The starting design is an 89-residue minibinder directed at a pirin family protein from Pantoea.

Target sequence: MNIVRANPEQLFEYGPFTVRRQRPGEALSPLLSVDLMSLKLDARMPMQQHQDEEVFTYLWRGSMQHQDSNGERTQLSAKRVMVVNAGEGVQYEESVPLFEAELLQAVIRPSQPGGEAMTQVLERDQGIMTNGWTELAGPEASDAPLELRQEAYIYDTLLERNQSLDVPAMPGFVAWLTVLEGIIRVGNQRLGRGDVLTGSGSGVEMTGERDANLVCFLVKPDGPA

Starting design: MTFDEALKKLKEKAKKDPKLKRQKDRLLKKFDELAKKYGVKVGGSSKKDRYYTGAFHRLIKYLIKYNVSNNSFDTVLDTLDMKMKRKLG

Here is the predicted structure of the unmutated complex.
């Protein structure tokens, strides 16, 4: 397991929004990008075409409006998680008319191009699980509530102070674990907002030092895109 | 548009739309409950009063602007509760 520290070169500011862009690289292909975003009121990512990508949108604070080209509006929040399987193509825009938002947005390459575009929303009445992983998204054959058209899994947890939890692990998969908020300790290292723990291997223990929101991707590396 | 103008417009629009009327009634009740719970008021001068008033005003304008589904409205109210707890609690 290696630590990738948040750094200024990842930060982009666009008026009402700030993006911290993580680029996992070939070791995590097909995980193409992981963006951490802070969106102020009236922030808007305008209507754009998406094709041949899996887009995972995850809020831990506030709300965001998702609107497709058919006019269908969906509110996202900490309890409403979205996957867009763009396939042959879909258009949508995202905006923040009500509450400032903190969110993660990841792009995953699908195993095959094409296919019918699909938008999926997970509603979780009980919210995030503390001190245990929830499998939010996974391949079609998995039991995950959100389908990814790729050999990839996505988990979240709220790891409370003084609690311990192992990084998710599966044979042949590599982890990309992002700290969204709070502080965890791994060995003698502390990880905070925007820091990443990445690599393979089981039994890697994390301990909460300040209640931490964590998202972990597991991907089976597939070589050059 | 001022807070009072927005509220009046929402009330008038709701007279013609039963779904919007129910959403308006739920919104007004929610903000009354939040006011009592956190000791805030529309137009007050404290930092908490201004946050409360701003959120209220934005939601009124949002309901005027959009035909909001009941599922989205439920999400908005749930998010409002979480946000108010963090900001006012």
């Amino acid at each position: 397991m290696n630590i990738v520290r948040a750094n200024p070169e990842q930060l982009f500011e666009y008026g009402p929004f700030t993006v911290r862009r993580q680029r996992p690289g070939e070791a995590l292909s097909p995980l193409l990008s992981v963006d951490l975003m802070s969106l102020k009121l009236d922030a808007r990512m305008p209507m754009q075409q998406h094709q041949d990508e899996e887009v995972f949108t995850y809020l831990w604070r506030g709300s965001m409006q998702h609107q497709d080209s058919n006019g269908e509006r969906t509110q996202l929040s900490a309890k409403r998680v979205m996957v867009v399987n763009a396939g042959e193509g879909v258009q949508y825009e995202e905006s923040v008319p009500l509450f400032e938002a903190e969110l993660l947005q990841a792009v995953i390459r699908p195993s095959q191009p094409g296919g019918e575009a699909m938008t999926q929303v997970l509603e979780r009445d009980q919210g995030i699980m503390t001190n245990g992983w929830t499998e939010l998204a996974g391949p079609e054959a998995s039991d995950a509530p959100l389908e990814l058209r790729q050999e990839a899994y996505i988990y979240d947890t709220l790891l409370e102070r003084n609690q311990s939890l192992d990084v998710p692990a599966m044979p042949g998969f590599v982890a990309w674990l992002t700290v969204l908020e709070g502080i965890i300790r791994v060995g003698n290292q502390r990880l905070g907002r925007g820091d990443v723990l990445t690599g393979s291997g089981s039994g890697v223990e994390m301990t909460g030092e300040r209640d931490a929101n964590l998202v972990c991707f597991l991907v089976k590396p597939d070589g050059p895109a | 548009m001022t807070f009072d103008e927005a509220l009046k417009k929402l009330k008038e629009k709701a007279k013609k739309d039963p779904k919007l009327k129910r959403q308006k009634d739920r919104l007004l009740k929610k903000f009354d409950e939040l006011a009592k719970k956190y000791g805030v008021k529309v137009g007050g001068s404290s930092k908490k009063d201004r946050y409360y008033t701003g959120a209220f005003h934005r939601l009124i304008k949002y309901l005027i602007k959009y035909n909001v589904s009941n599922n989205s409205f439920d999400t908005v109210l749930d998010t409002l509760d979480m946000k108010m707890k963090r900001k006012l609690g």

Every structure and binding outcome here is computed, and none is measured.

The binder sits on the target through helices 3 and 4 and the loop between them. Its L59, Y62, V76, T79 and L80 cover a hydrophobic patch around target loop residues L98 and F99. Nearby, target strands present a polar surface of Q65, R73, Q75 and R80. Each candidate makes one swap in the running best, initially the starting design.

## Candidate 1: S72N

Binder S72, in helix 4, rests against target Q75. The S72N variant's predicted affinity is lower than that of the running best. No reliable pose emerges, so contacts cannot explain the loss, and serine stays.

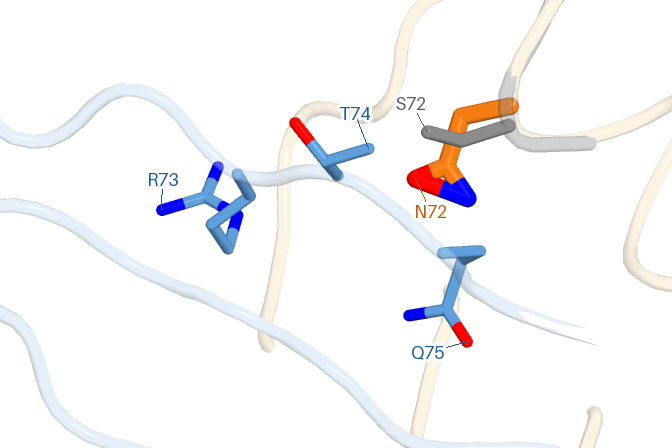
S72N laid onto the earlier design's pose near target R73, T74 and Q75, with the old side chain gray, the new one orange and target residues blue. Each close-up shows one of several predicted models, with close polar atoms joined by dashes; a bond that most other predictions lack is treated as absent in the text.

## Candidate 2: N71S

Binder N71, also in helix 4, has no consistent contact with the target. If N71S is tested, it is expected to come out ahead of the running best. The serine only grazes target R80, so the benefit may come from reduced bulk beside that arginine. N71S is carried forward.

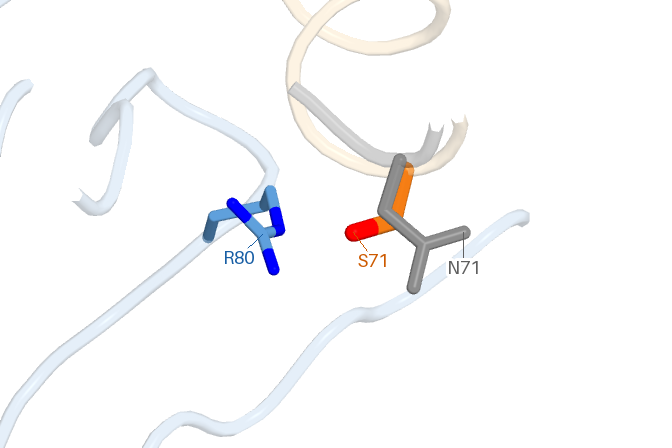
N71S beside target R80.

## Candidate 3: Y66E

Y66, in the binder's loop, lies against target R73. For binding to the target, Y66E is predicted to be harmful. Glutamate forms a salt bridge with R73, but binder Y62 loses its packing against target Q65. The charge pair apparently cannot replace the ring's support, and tyrosine stays.

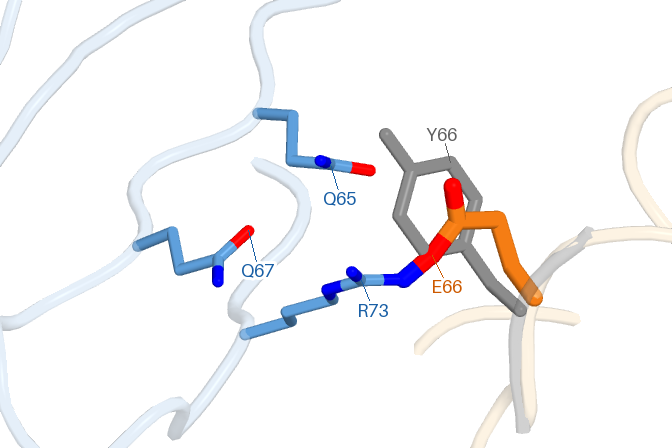
Y66E with target Q65, Q67 and R73.

## Candidate 4: S72H

S72H puts a ring in place of the binder serine resting on target Q75. Modelled binding deteriorates sharply, and the swap is dropped. Histidine hydrogen-bonds to target R80, and binder D78 gains a salt bridge with target K79. However, binder Y62 and T75 lose their packing against target Q65 and Q75, respectively, suggesting that the ring fits only by unsettling its neighbours.

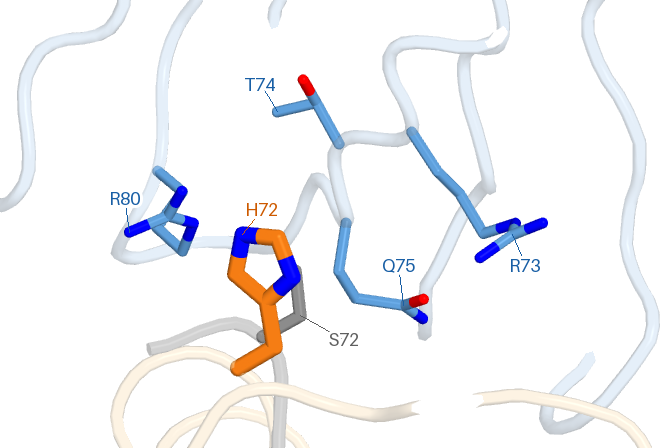
S72H with target R73, T74, Q75 and R80.

## Candidate 5: S71R

Binder S71 just brushes target R80. The S71R variant's computed affinity is far lower than that of the running best. Its pose is uncertain, though a long, positive side chain could both crowd and repel R80.

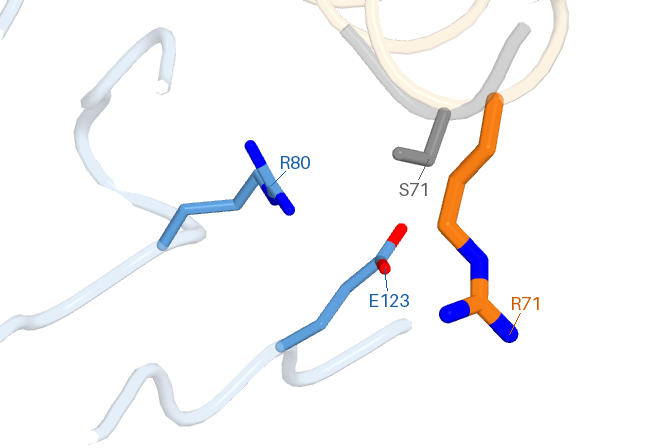
S71R laid onto the earlier design's pose near target R80 and E123.

## Candidate 6: S71Y

S71Y replaces the same serine, at the edge of target R80, with an uncharged aromatic residue. If tested, it is expected to fall far behind the running best. Again the binder cannot be placed reliably. Since asparagine, arginine and tyrosine all trail serine, size is a likelier common cause than charge. S71 stays.

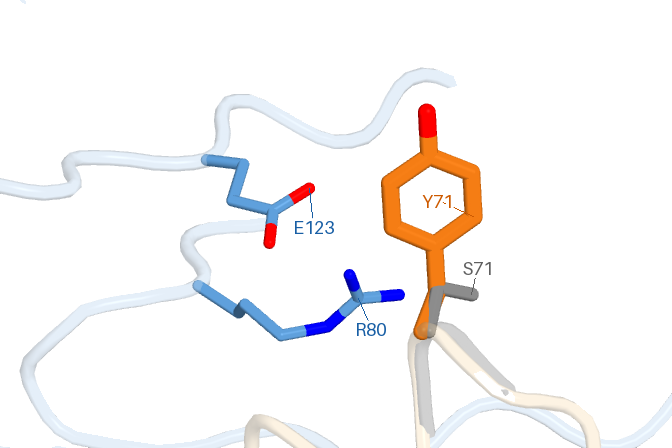
S71Y with target R80 and E123.

## Candidate 7: Y66N

Y66N exchanges the binder ring lying against target R73 for a small amide. The swap is predicted to harm binding and is not kept. Asparagine touches and hydrogen-bonds to R73, and binder T79 picks up target S63, but binder Y62 again loses its packing against target Q65. Both replacements share that loss, suggesting that Y66 helps seat Y62.

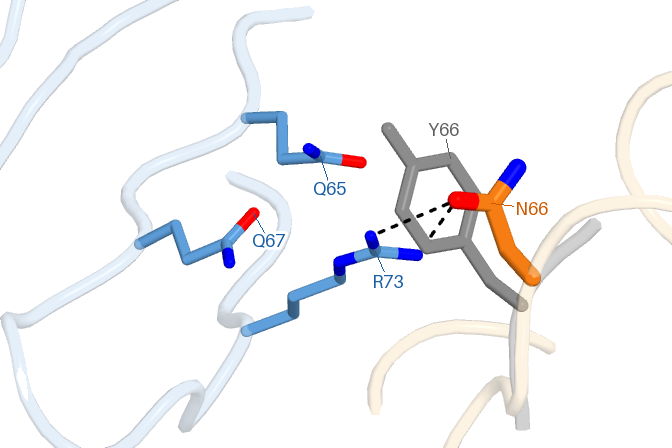
Y66N with target Q65, Q67 and R73.

## Candidate 8: D78G

In the running best, D78 of helix 4 makes only glancing contact with target K79. After D78G, predicted binding deteriorates greatly, so aspartate stays. There is no dependable pose to inspect. Glycine may destabilize the helix, and it also removes a negative charge near the target lysine.

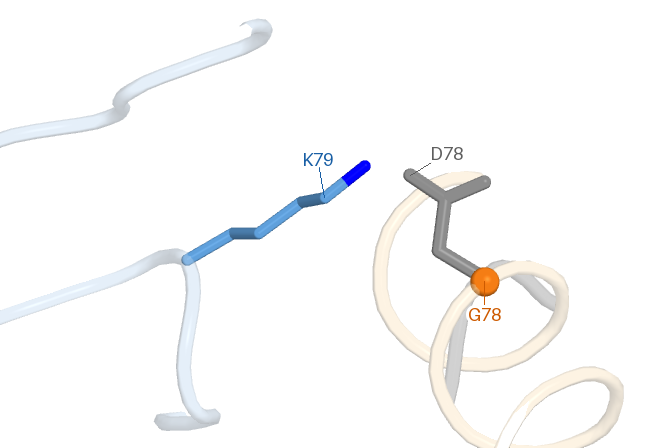
D78G beside target K79.

## Candidate 9: K83E

Binder K83, in helix 4, leans on target F99 and hydrogen-bonds to the backbone of target E100. The K83E variant's predicted affinity is far higher than that of the running best. Glutamate keeps the F99 contact, settles against target G62 and hydrogen-bonds to its backbone. A negative charge probably also suits the neighbourhood of target R61, although no salt bridge appears. The running best becomes N71S/K83E.

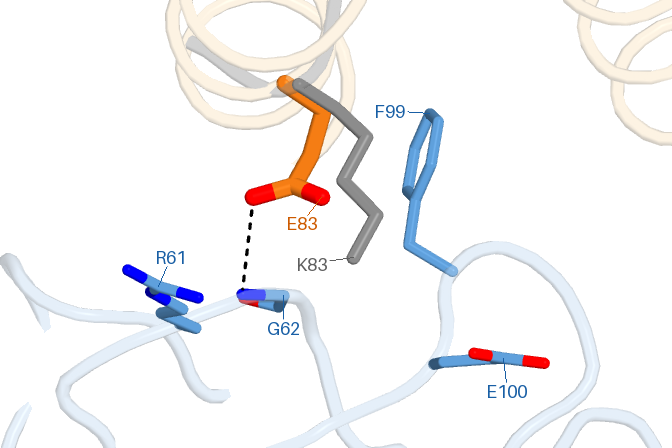
K83E with target R61, G62, F99 and E100.

## Candidate 10: M82D

Binder M82, in helix 4, has no lasting partner on the target. If M82D is tested, it is expected to finish about level with the running best. Aspartate finds no partner either. Binder E83 loses its contacts with target G62 at no evident cost, so these alone may not explain the benefit of K83E. Methionine stays.

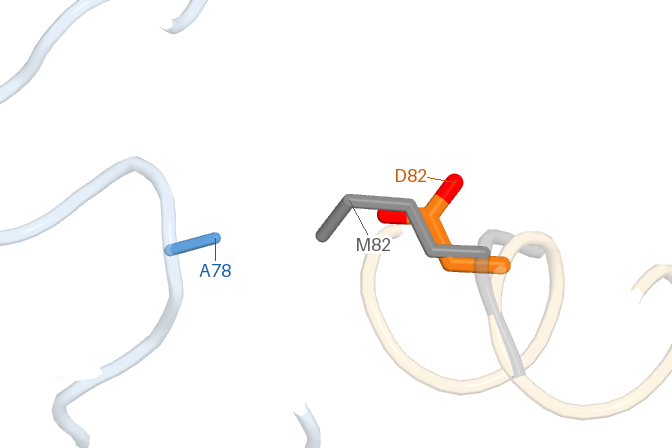
M82D with target A78.

## Candidate 11: Y62S

Binder Y62, in helix 3, hydrogen-bonds to target Q65 and Q75 and nestles against Q65, P97 and L98. For binding, Y62S is predicted to be very harmful. Serine retains only a faint contact with L98. It is presumably too short to cover the hydrophobic patch or reach the glutamines, and tyrosine stays.

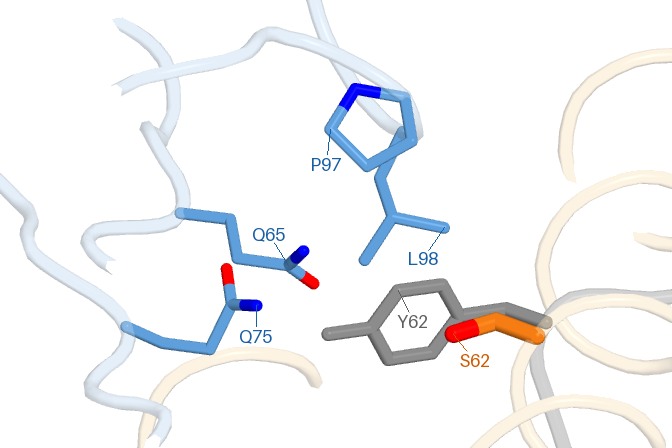
Y62S with target Q65, Q75, P97 and L98.

## Candidate 12: T75V

Binder T75, in helix 4, sits against target Q75 and R80 and hydrogen-bonds to the latter. Modelled binding after T75V remains comparable. The similarly shaped valine keeps the packing, while binder S71 gains a hydrogen bond to R80, perhaps offsetting the lost hydroxyl. The swap is not carried forward.

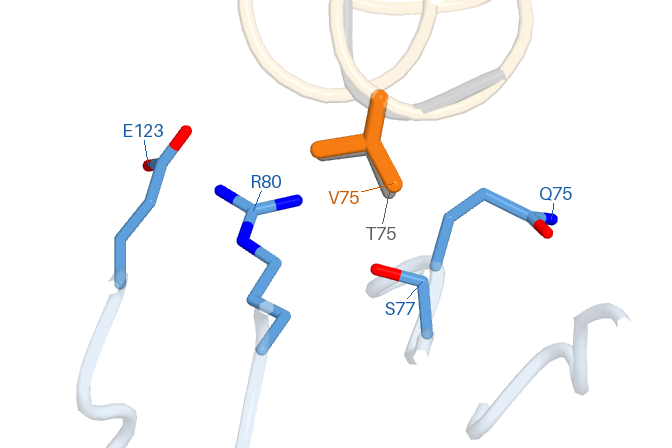
T75V with target Q75, S77, R80 and E123.

## Candidate 13: N67E

In the running best, loop residue N67 scarcely reaches target R73. The N67E variant's computed affinity is about the same. The glutamate hydrogen-bonds to R73 through its own backbone, which may be why the side chain matters little. Asparagine stays.

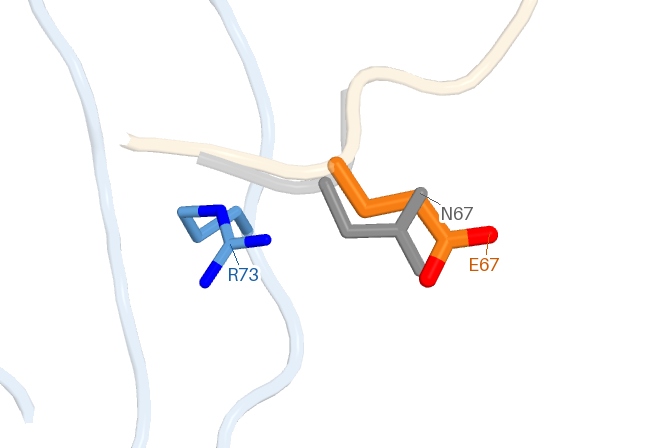
N67E beside target R73.

## Candidate 14: S72N

S72N is now made in the N71S/K83E design, where binder S72 touches target Q75 and hydrogen-bonds to its backbone. If tested, this candidate is expected to come out ahead of the running best, and it is carried forward.

Asparagine hydrogen-bonds to target R80 and to the backbone of target R73 and Q75, while lying against T74 and Q75. Binder Y66 and S71 also gain hydrogen bonds to target Q65 and R80, respectively. This network probably explains the gain. The same swap ranks worse in the starting design, so its value depends on context. Neighbouring S71 may leave it room, but no variant separates that effect from the influence of K83E.

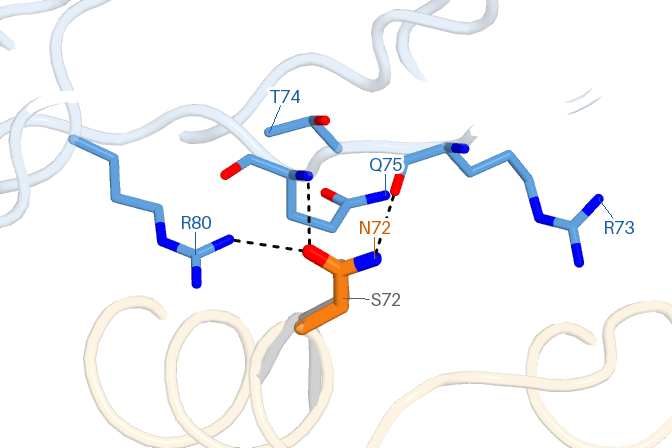
S72N with target R73, T74, Q75 and R80.

## Candidate 15: V76I

Binder V76, in helix 4, fits against target Q75 and L98. For binding, V76I is predicted to be largely inconsequential. Isoleucine touches the same residues, so its extra carbon seems to be tolerated without adding anything useful. Valine stays.

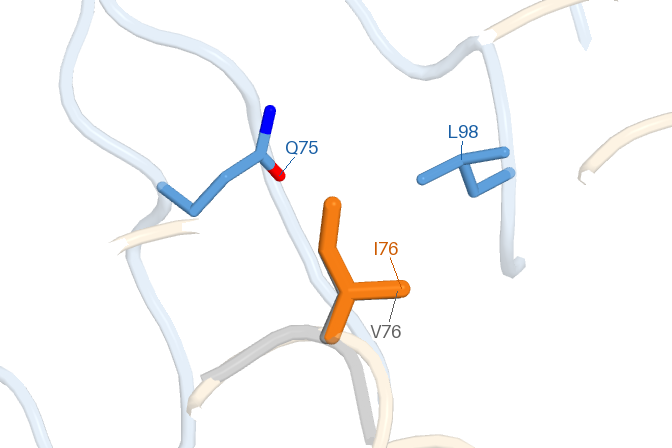
V76I with target Q75 and L98.

## What the target wants

The best design overall is N71S/S72N/K83E, predicted to bind far better than the start, with a confidently modelled interface.

Final design: MTFDEALKKLKEKAKKDPKLKRQKDRLLKKFDELAKKYGVKVGGSSKKDRYYTGAFHRLIKYLIKYNVSNSNFDTVLDTLDMEMKRKLG

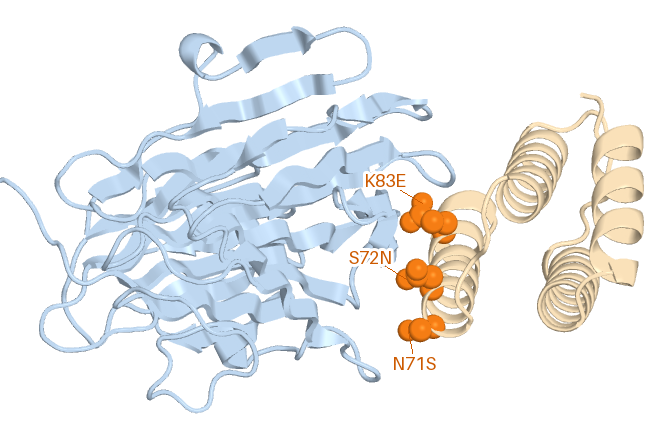
The whole final complex, with the target pale blue, the binder pale orange and the side chains changed by N71S/S72N/K83E as orange spheres.

The predictions favor a binder that covers target L98 and F99 while hydrogen-bonding along the strand from target R73 to Q75. Binder L59, V76, T79 and L80 supply much of that cover, though only position 76 is varied here. Tyrosine is preferred at binder position 62, where it joins the hydrophobic and polar surfaces, and at 66, where it appears to support that arrangement.

In helix 4, the predictions favor a small serine at 71, glutamate over lysine at 83 and, with those in place, asparagine at 72. Threonine or valine serves at 75, and valine or isoleucine at 76. Binder positions 67 and 82 tolerate the acidic residues tried.

The swaps predicted to weaken binding are the ones to avoid: bulky side chains at 71, histidine at 72, glycine at 78, and smaller polar replacements for Y62 or Y66, even when they offer a new hydrogen bond or salt bridge.